# A minibinder against a Campylobacterota DUF72 protein

The target is a DUF72 domain-containing protein from Campylobacterota, possibly represented here by a single domain.

Target sequence: MIYIGTAGWSIPKEYAHLFPKEGTHLERYAHIFNITEINKTFYQLPRATTLQKWSKSTPDHFRFSVKLHRSFTHFHKLRSTENLHEFIERMQNLGDKWLALLIQLPPKLTFEAETATPFFSTLRSIYQGHIALEARNETWLEVKEVLQQFNISLVAADPPRFEGNNKPHFYTDLVYYRLHGSPKMYYSKYDEEFLKQIAKNIMRLKAKDTLVIFDNTASGAAIANAYELRQIIASLQSNESNR

Starting binder, 94 residues: SSSSFSSFRSPKAREIIREIERRIDSFSPKRAEKFRNVLKIIEQDEDLTEDDLAEYQNFLRQEKRESEGDDDDDDDEDEINKLVLRAYREALSQ

Computed backbone of the complex, before any changes:
């Protein structure tokens, strides 16, 4: 299944005509896209009732990816699982629409088995869905066996922070792209040739689930890029021969 | 035996943080929590980067757009968020 969307569900005025006029921002967004990445969870834990509202107000096929709170990754640097059960339990209020957990790491956090293994082991004891890890340090490319043990895919992130970071070098049942905008991170719109190359790679890999999240939201480019990529993928799918 | 260098933000950063704390003191605990969380980041995270600031600015822009059409709290929180960004920049410049 291919899921294409943005970080958050803001609809810039210049693209509002692509969406229904009625409904909440999330309801309008979900008429066009089949996924969003919830990034506010990086800074705060939403109320159970808020999460239930998001789940109920979207179509049955709509899915959420959830960014893990920064306290686990940036403050504790994977050394503490305190409150992890509370976070996971809270996010279960998304119900069956919770597709993936995104774990974004800070650039100085290298892989250390004595730190990472207990964290991933505890996480897997309470969460069974997809996990995608956005490494900002290349040591995580070297630990494929550990990631496989815990069923964790590496995020393909653009722009890359290290060689290979923007390619799906290792994945399980999930391929996960995060497209932050290049050359100006969070701002720059991707051109058609870039989007065509991503689409070709998605169609070749044929992962069980593929998530493409545009995070270039600062200037409104993410909505445009997600919309364009969806059209390119649909075109490629309609051109595939019967098998 | 000295305190961590990052535990003692510049006088300018600390002044901005105190102003934020004064403004949120009258908020309900739930309304104040998000501001207290980011202040903790600014005060305690020794590894703050320009990327962390850029990500937080992007988050604030998304929050404002997603709450568009919601009312009164936005104006007060916009002013507090400006102070938060100033404190964040001061912490990075140390």
């Amino acid at each position: 299944m291919i899921y294409i969307g943005t970080a958050g569900w803001s609809i810039p005025k210049e693209y509002a005509h692509l969406f229904p006029k009625e409904g909440t921002h999330l309801e309008r967004y979900a008429h066009i896209f089949n996924i969003t990445e919830i990034n506010k969870t990086f800074y705060q834990l939403p109320r159970a009732t808020t999460l239930q509202k998001w789940s109920k107000s979207t179509p049955d096929h709509f899915r959420f990816s959830v960014k893990l709170h920064r306290s686990f990754t940036h403050f504790h640097k994977l050394r503490s699982t305190e409150n992890l059960h509370e976070f996971i339990e809270r996010m279960q209020n998304l119900g069956d629409k919770w597709l993936a957990l995104l774990i974004q790491l800070p650039p100085k956090l290298t892989f250390e088995a004595e730190t990472a293994t207990p964290f991933f082991s505890t996480l897997r004891s309470i969460y069974q869905g997809h996990i995608a890890l956005e490494a900002r340090n290349e040591t995580w490319l070297e630990v494929k066996e550990v990631l496989q043990q815990f069923n964790i895919s590496l995020v393909a992130a653009d722009p890359p922070r290290f060689e290979g970071n923007n390619k799906p070098h290792f994945y399980t049942d999930l391929v996960y792209y995060r497209l932050h905008g290049s050359p100006k991170m969070y701002y720059s719109k991707y051109d058609e040739e870039f989007l065509k190359q991503i689409a070709k790679n998605i169609m070749r890999l044929k992962a069980k689930d593929t998530l493409v999240i545009f995070d270039n939201t600062a200037s409104g480019a993410a909505i445009a890029n997600a919309y364009e990529l969806r059209q390119i993928i649909a075109s490629l799918q309609s051109n595939e021969s019967n098998r | 035996s000295s305190s961590s260098f990052s535990s003692f933000r510049s006088p300018k950063a600390r002044e901005i943080i105190r102003e934020i704390e004064r403004r949120i003191d009258s908020f309900s605990p739930k309304r104040a929590e998000k501001f207290r969380n980011v202040l903790k980041i600014i005060e305690q995270d020794e590894d703050l980067t320009e990327d962390d600031l850029a990500e937080y600015q992007n988050f604030l822009r998304q929050e404002k757009r997603e709450s568009e059409g919601d009312d009164d709290d936005d104006d007060d929180e916009d002013e507090i968020n400006k102070l938060v960004l100033r404190a964040y920049r001061e912490a990075l410049s140390q």

The target's site combines aromatic residues, including Tyr43 and Tyr186, with basic ones such as Lys40, Arg70 and Arg161. The binder approaches mainly through helices 2 and 3. All structures are modelled, so every effect on binding is a prediction rather than a measurement. Mutations always refer to the binder, and each variant is compared with the baseline, the best design up to that point.

## Helix 3 and its neighbours

In p.Asp51Asn/p.Glu63Val, the replaced acids form salt bridges with target Arg161 and Lys40, respectively. Computed binding goes down. The binder shifts, Asn51 only grazes the target, and Val63 rests against target Asn39 and Lys40. The lost charge pairs are the likely cost.

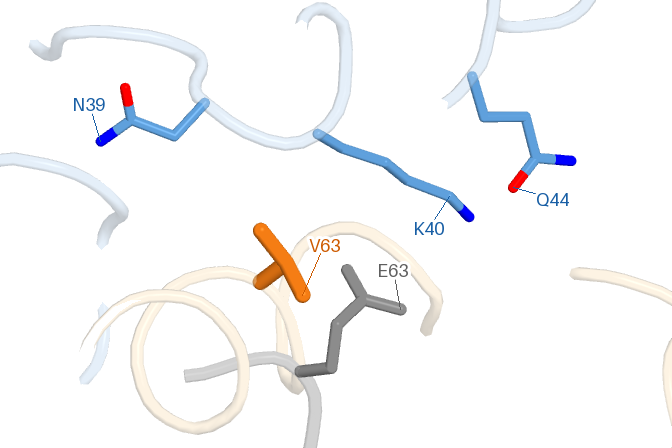
Position of p.Glu63Val near target Asn39, Lys40 and Gln44, with the old side chain gray, the new one orange and target residues blue. Throughout, dashed lines are the polar contacts of just the one model drawn; the text goes by what most predictions agree on, which may be fewer bonds.

The variant p.Asn37Val/p.Asn58Glu/p.Gln62His alters a marginal contact at 37 and two amides that hydrogen-bond to target Thr217. The predicted effect is strongly negative, with no reliable bound arrangement. A charge and a ring may fit this polar patch poorly.

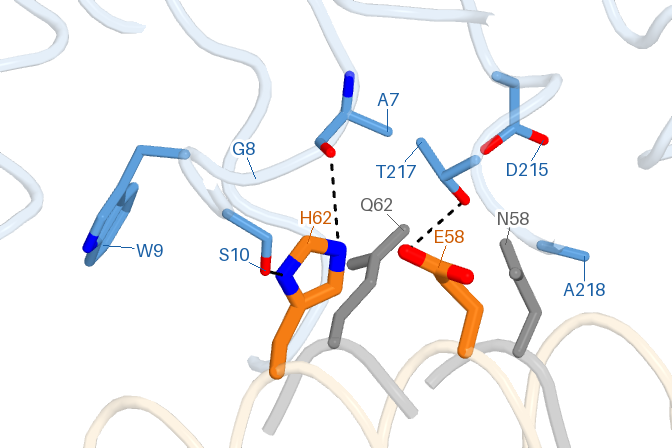
The p.Gln62His and p.Asn58Glu mutations beside target Trp9, Asp215, Thr217 and Ala218.

Neither residue replaced in p.Val38Gln/p.Ser67Arg contacts the target steadily. The modelled interaction gets stronger, and this becomes the baseline. Gln38 brushes target Tyr43 and Arg67 brushes target His25, while binder Glu66 gains a hydrogen bond to the target's Ser10 backbone. The longer side chains add little directly, so the benefit may be indirect.

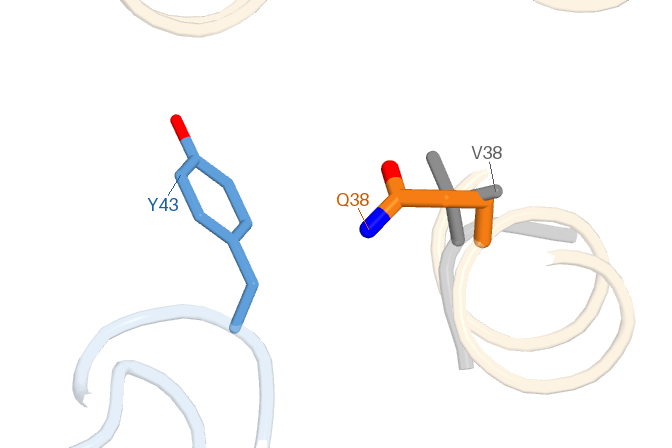
The p.Val38Gln mutation beside target Tyr43.

In p.Lys30Glu/p.Glu55Tyr/p.Phe59Leu, the original Lys30 lies against target Arg47, Glu55 bonds to target Gln104, Arg136 and Tyr186, and Phe59 covers target Lys40 and Tyr43. Computed binding falls sharply, leaving no dependable placement. Losing both an acid's polar network and an aromatic face could explain this.

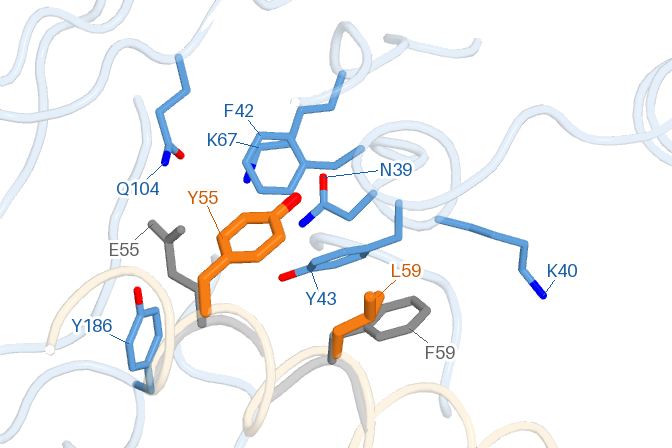
The p.Glu55Tyr and p.Phe59Leu mutations, overlaid on the baseline pose, with target Lys40, Tyr43, Gln104 and Tyr186.

With p.Asp52Trp/p.Tyr56Thr/p.Asn58Trp/p.Gln62Arg, the affected contacts are Asp52's salt bridge to target Arg70, Tyr56's packing against target Tyr43, and both amides at target Thr217. The modelled interaction gets much weaker, and the binder's position is uncertain. The larger side chains at 58 and 62 may crowd the interface.

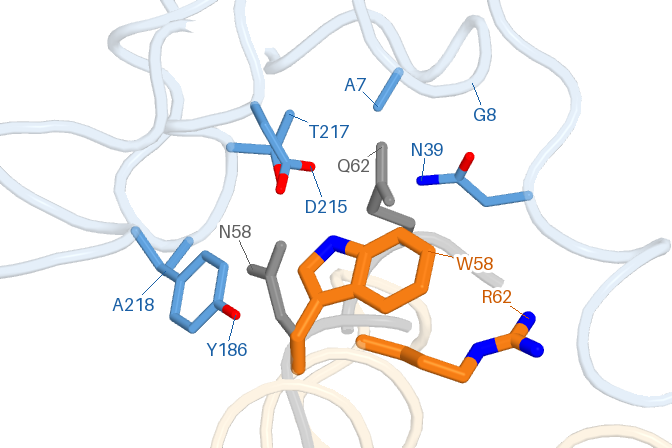
The p.Asn58Trp and p.Gln62Arg mutations, overlaid on the baseline pose, near target Ala7, Tyr186 and Thr217.

The variant p.Asp51Thr/p.Phe59Trp/p.Glu63Lys/p.Glu68Asn replaces the partners of target Arg161 and Lys40, along with Glu68's hydrogen bonds to target His25. It is predicted to weaken binding greatly and yields no convincing complex. Three acids disappear and a lysine arrives, which probably suits this basic surface badly.

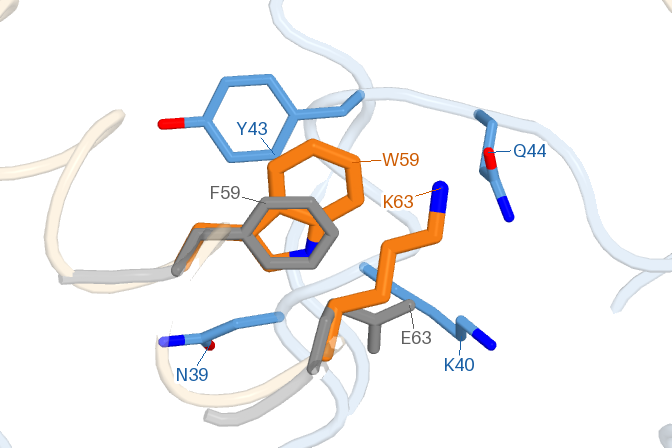
The p.Phe59Trp and p.Glu63Lys mutations near target Asn39, Lys40, Tyr43 and Gln44.

## Helix 2 and the flanking contacts

Before p.Lys30Leu/p.Ile41Lys/p.Asp47Ser, Lys30 lies against target Arg47, Ile41 against target Arg70, and Asp47 pairs with target Lys77 and Lys108. The predicted effect is strongly negative. Leu30 and Ser47 hardly reach their partners, Lys41 lies against target Phe75, and binder Asp45 loses its bridge to target Arg70. Removing an acid while adding a base is plausibly unfavorable here.

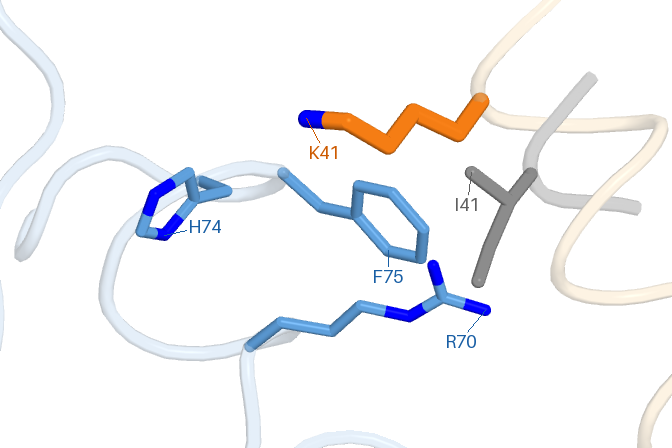
The p.Ile41Lys mutation among target Arg70, His74 and Phe75.

In p.Ile41Phe/p.Glu66Gln/p.Ser93Lys, the original Ile41 touches target Arg70, Glu66 hydrogen-bonds to the target backbone at Trp9 and Ser10, and Ser93 has no steady partner. Computed binding goes up, and all three mutations carry forward. Phe41 reaches target His74 as well as Arg70, Gln66 retains the backbone bonds, and Lys93 stays uninvolved. Binder Gln38 now bonds to target Arg70 as Asp45 lets go. The ring's broader surface may contribute, though its effect is not isolated.

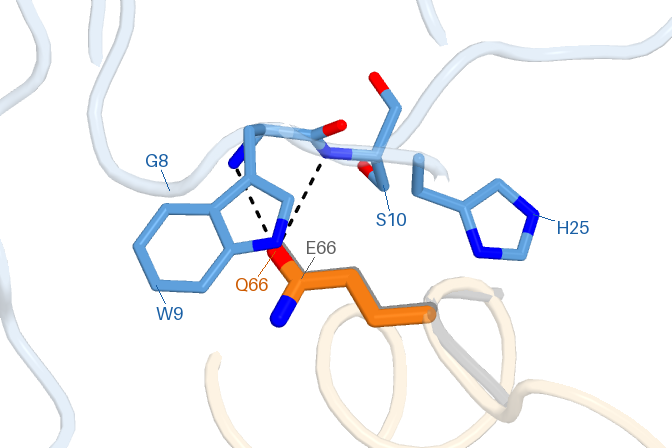
The p.Glu66Gln mutation beside target Gly8, Trp9, Ser10 and His25.

## The surface around target Lys40 and Tyr186

The variant p.Phe59Met/p.Arg61Glu/p.Glu63Tyr changes both binder residues meeting target Lys40, plus Arg61, which hydrogen-bonds to target Tyr187. The modelled interaction weakens substantially. Met59 still covers target Lys40 and Tyr43, and Tyr63 bonds to the target's Asn39 backbone, but Glu61 has no steady partner. The new contacts apparently cannot offset the missing salt bridge and arginine contacts.

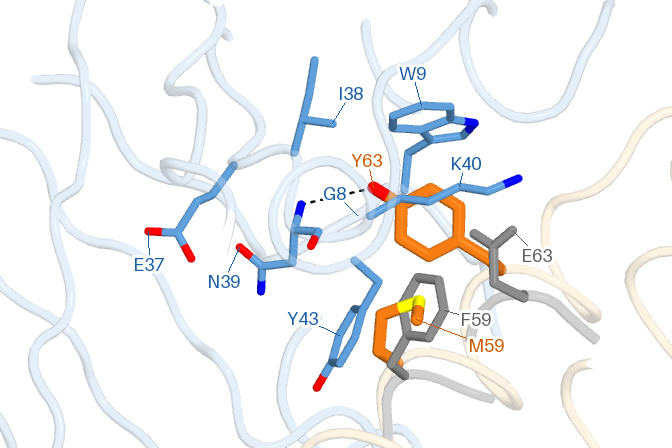
The p.Phe59Met and p.Glu63Tyr mutations near target Asn39, Lys40 and Tyr43.

Two acids change in p.Glu55Val/p.Glu63His: Glu55, currently against target Tyr186, and Glu63, paired with target Lys40. This is predicted to weaken binding by a large margin. Val55 preserves the packing, whereas His63 scarcely meets the lysine. Packing alone seems a poor substitute for negative charge.

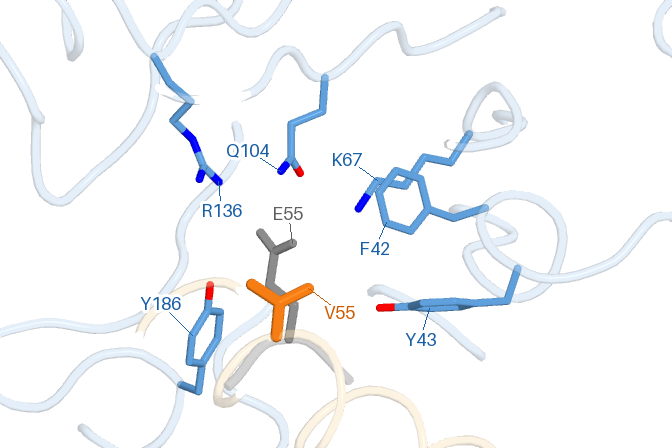
The p.Glu55Val mutation with target Tyr43, Gln104, Arg136 and Tyr186.

For p.Lys30Glu/p.Glu63Lys/p.Arg67Gln, the starting contacts are with target Arg47, Lys40 and, lightly, His25. Computed binding goes down. Glu30 only skims the arginine, and Lys63 and Gln67 make no lasting contact. Any relief of repulsion at 30 is probably outweighed by the charge reversal at 63.

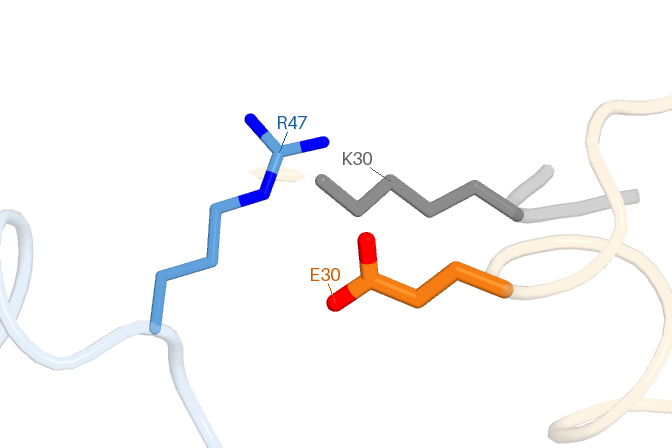
The p.Lys30Glu mutation opposite target Arg47.

The variant p.Glu55Tyr/p.Asn58Trp/p.Phe59Glu/p.Gln66Ile replaces residues that engage target Tyr186, Thr217, Tyr43 and the Trp9–Ser10 backbone, respectively. The predicted effect is strongly negative, and no trustworthy binding mode emerges. Added bulk and lost hydrogen bonds along helix 3 are plausible causes.

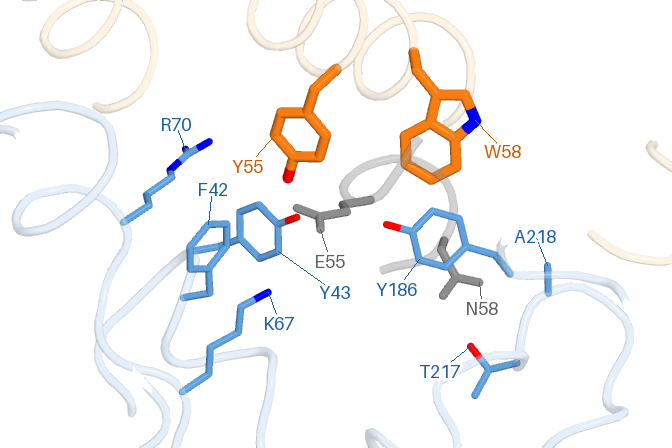
The p.Glu55Tyr and p.Asn58Trp mutations, overlaid on the baseline pose, near target Tyr43, Tyr186 and Thr217.

## The rim and the polar contacts of helix 3

In p.Lys30Glu/p.Phe41Tyr/p.Arg67Leu/p.Glu68His, the old residues contact target Arg47 (from 30), Arg70 and His74 (from 41), and His25 (from 67 and 68). The modelled interaction gets weaker. Glu30 forms a salt bridge with target Arg47, but Tyr41 misses target His74, and positions 67 and 68 disengage. Those losses appear to exceed the value of the new bridge.

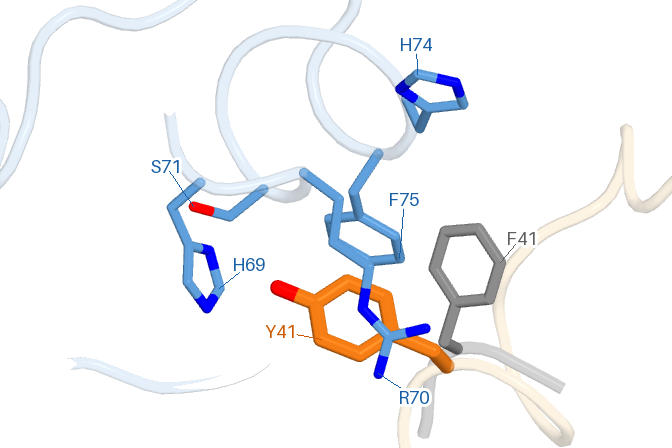
The p.Phe41Tyr mutation near target Arg70, His74 and Phe75.

The pair p.Asn58Ser/p.Glu63Lys alters the amide touching target Tyr186, Thr217 and Ala218, and the acid bound to target Lys40. It is predicted to weaken binding. Ser58 keeps the first two partners but loses Ala218, while Lys63 finds none. The broken salt bridge is a likely contributor.

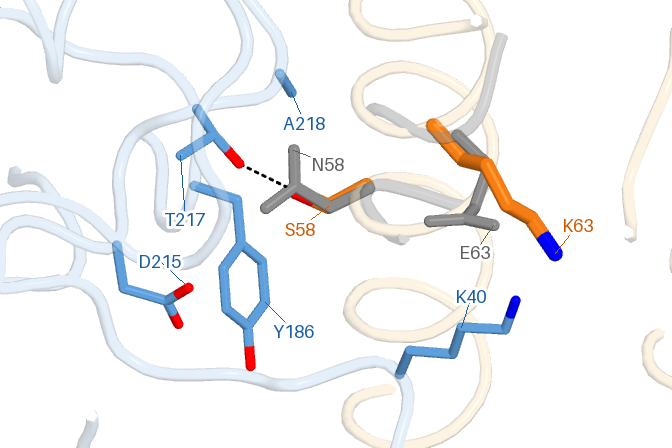
The p.Asn58Ser and p.Glu63Lys mutations with target Lys40, Tyr186, Thr217 and Ala218.

Before p.Gln44Leu/p.Asp51Glu/p.Phe59Lys, binder Gln44 rests on target Phe75, Asp51 pairs with target Arg161, and Phe59 spans target Lys40 and Tyr43. Computed binding declines. Leu44 keeps its contact and Glu51 gains partners, including target Arg136. However, Lys59 retains only Tyr43, binder Glu63 loses its bridge, and binder Gln66 loses its bonds to target Trp9 and Ser10. The new lysine may unsettle this stretch of helix.

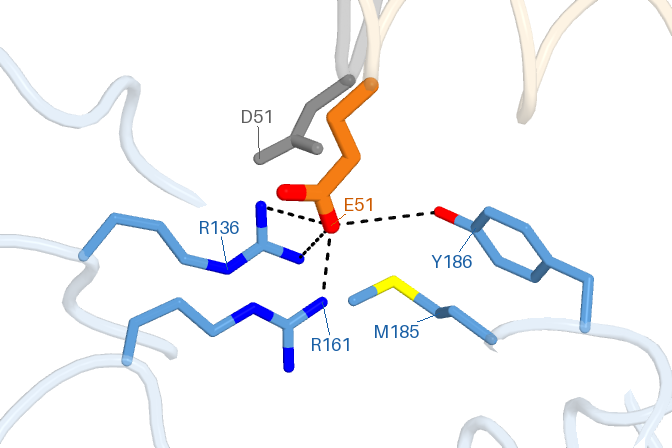
The p.Asp51Glu mutation among target Arg136, Arg161, Met185 and Tyr186.

In p.Lys34Phe/p.Asn37Glu/p.Asp45Asn/p.Ala54Ser, the original Lys34 touches target Gln44, Asn37 grazes target Arg70, Asp45 now pairs with target Lys77, and Ala54 meets target Tyr186. The predicted effect is positive, making this the baseline. Phe34 stays against target Gln44, Asn45 lies on target Phe75, and Glu37 and Ser54 make only light contact. Binder Lys30 and Gln38 gain backbone-mediated hydrogen bonds, and Asp51 adds target Arg136, although Asn58 loses target Ala218. Better seating of helix 2 may explain the gain.

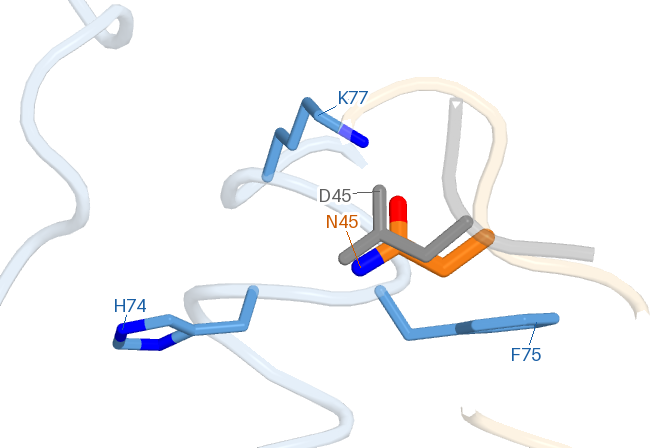
The p.Asp45Asn mutation beside target His74, Phe75 and Lys77.

The variant p.Asp51Glu/p.Asn58Tyr/p.Gln66Asn replaces residues bonded to target Arg136 and Arg161, to Thr217, and to the Trp9–Ser10 backbone. The modelled interaction gets weaker. Glu51 keeps both bridges, but Tyr58 only leans on target Ala218 and Asn66 bonds only to target Ser10. The ring and the shorter amide probably cannot reproduce the earlier hydrogen-bond geometry.

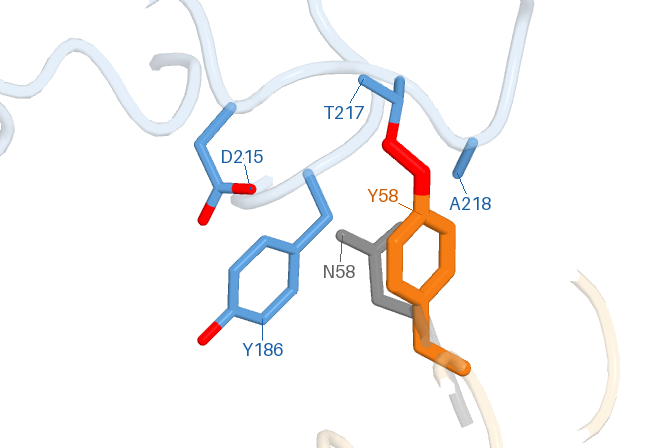
The p.Asn58Tyr mutation near target Tyr186, Asp215, Thr217 and Ala218.

In p.Ser54Ala/p.Ile80Ala/p.Gln94Glu, only the original Ser54 touches the target, lightly, at Tyr186. Computed binding is essentially unchanged, and the baseline stays. Ala54 sits more closely against the ring, while the other positions remain uninvolved. Either small residue seems acceptable at 54.

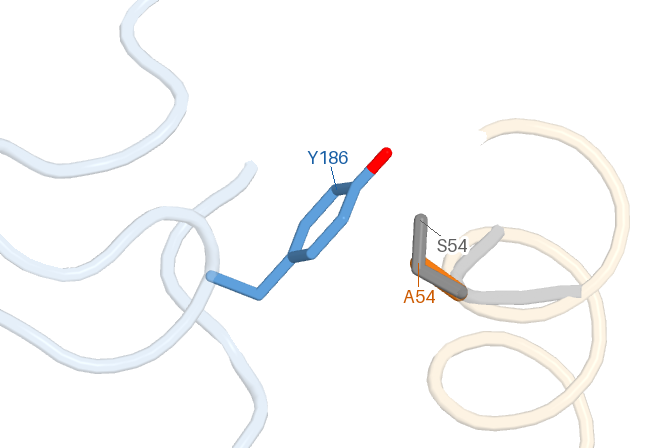
The p.Ser54Ala mutation beside target Tyr186.

## What the predictions favor

The best design combines p.Val38Gln/p.Ser67Arg, p.Ile41Phe/p.Glu66Gln/p.Ser93Lys and p.Lys34Phe/p.Asn37Glu/p.Asp45Asn/p.Ala54Ser. Its computed binding is far stronger than that of the starting binder, and its interface is modelled with confidence.

Final binder: SSSSFSSFRSPKAREIIREIERRIDSFSPKRAEFFREQLKFIEQNEDLTEDDLSEYQNFLRQEKRQREGDDDDDDDEDEINKLVLRAYREALKQ

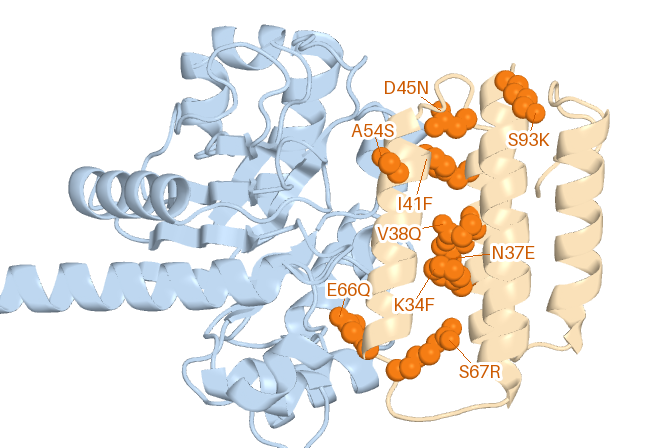
The final complex, with the target pale blue, the binder pale orange and side chains that differ from the start as orange spheres.

Because mutations come in groups, preferences at single positions are inferences. The predictions favor acids facing the target's basic residues: binder Asp47 at Lys77, Asp51 at Arg136 and Arg161, Glu55 at Arg136, and Glu63 at Lys40. Every variant replacing Glu63 has weaker computed binding.

They also favor phenylalanine at binder position 59, over target Lys40 and Tyr43, and at 41, against target Arg70, His74 and Phe75. Amides suit the polar contacts: binder Gln38 at target Tyr43 and Arg70, Asn58 and Gln62 at target Thr217, and Gln66 at the target's Trp9–Ser10 backbone. Binder Tyr56, Arg61, Arg65 and Glu68 complete the interface at target Tyr43, Tyr187, the Thr217–Ala218 backbone and His25, respectively.

The changes to avoid, by these predictions, are lysine at binder positions 41, 59 or 63, bulky rings at 55 or 58, and shorter or nonpolar side chains at 66. A new salt bridge at the rim does not appear to repay the loss of established contacts.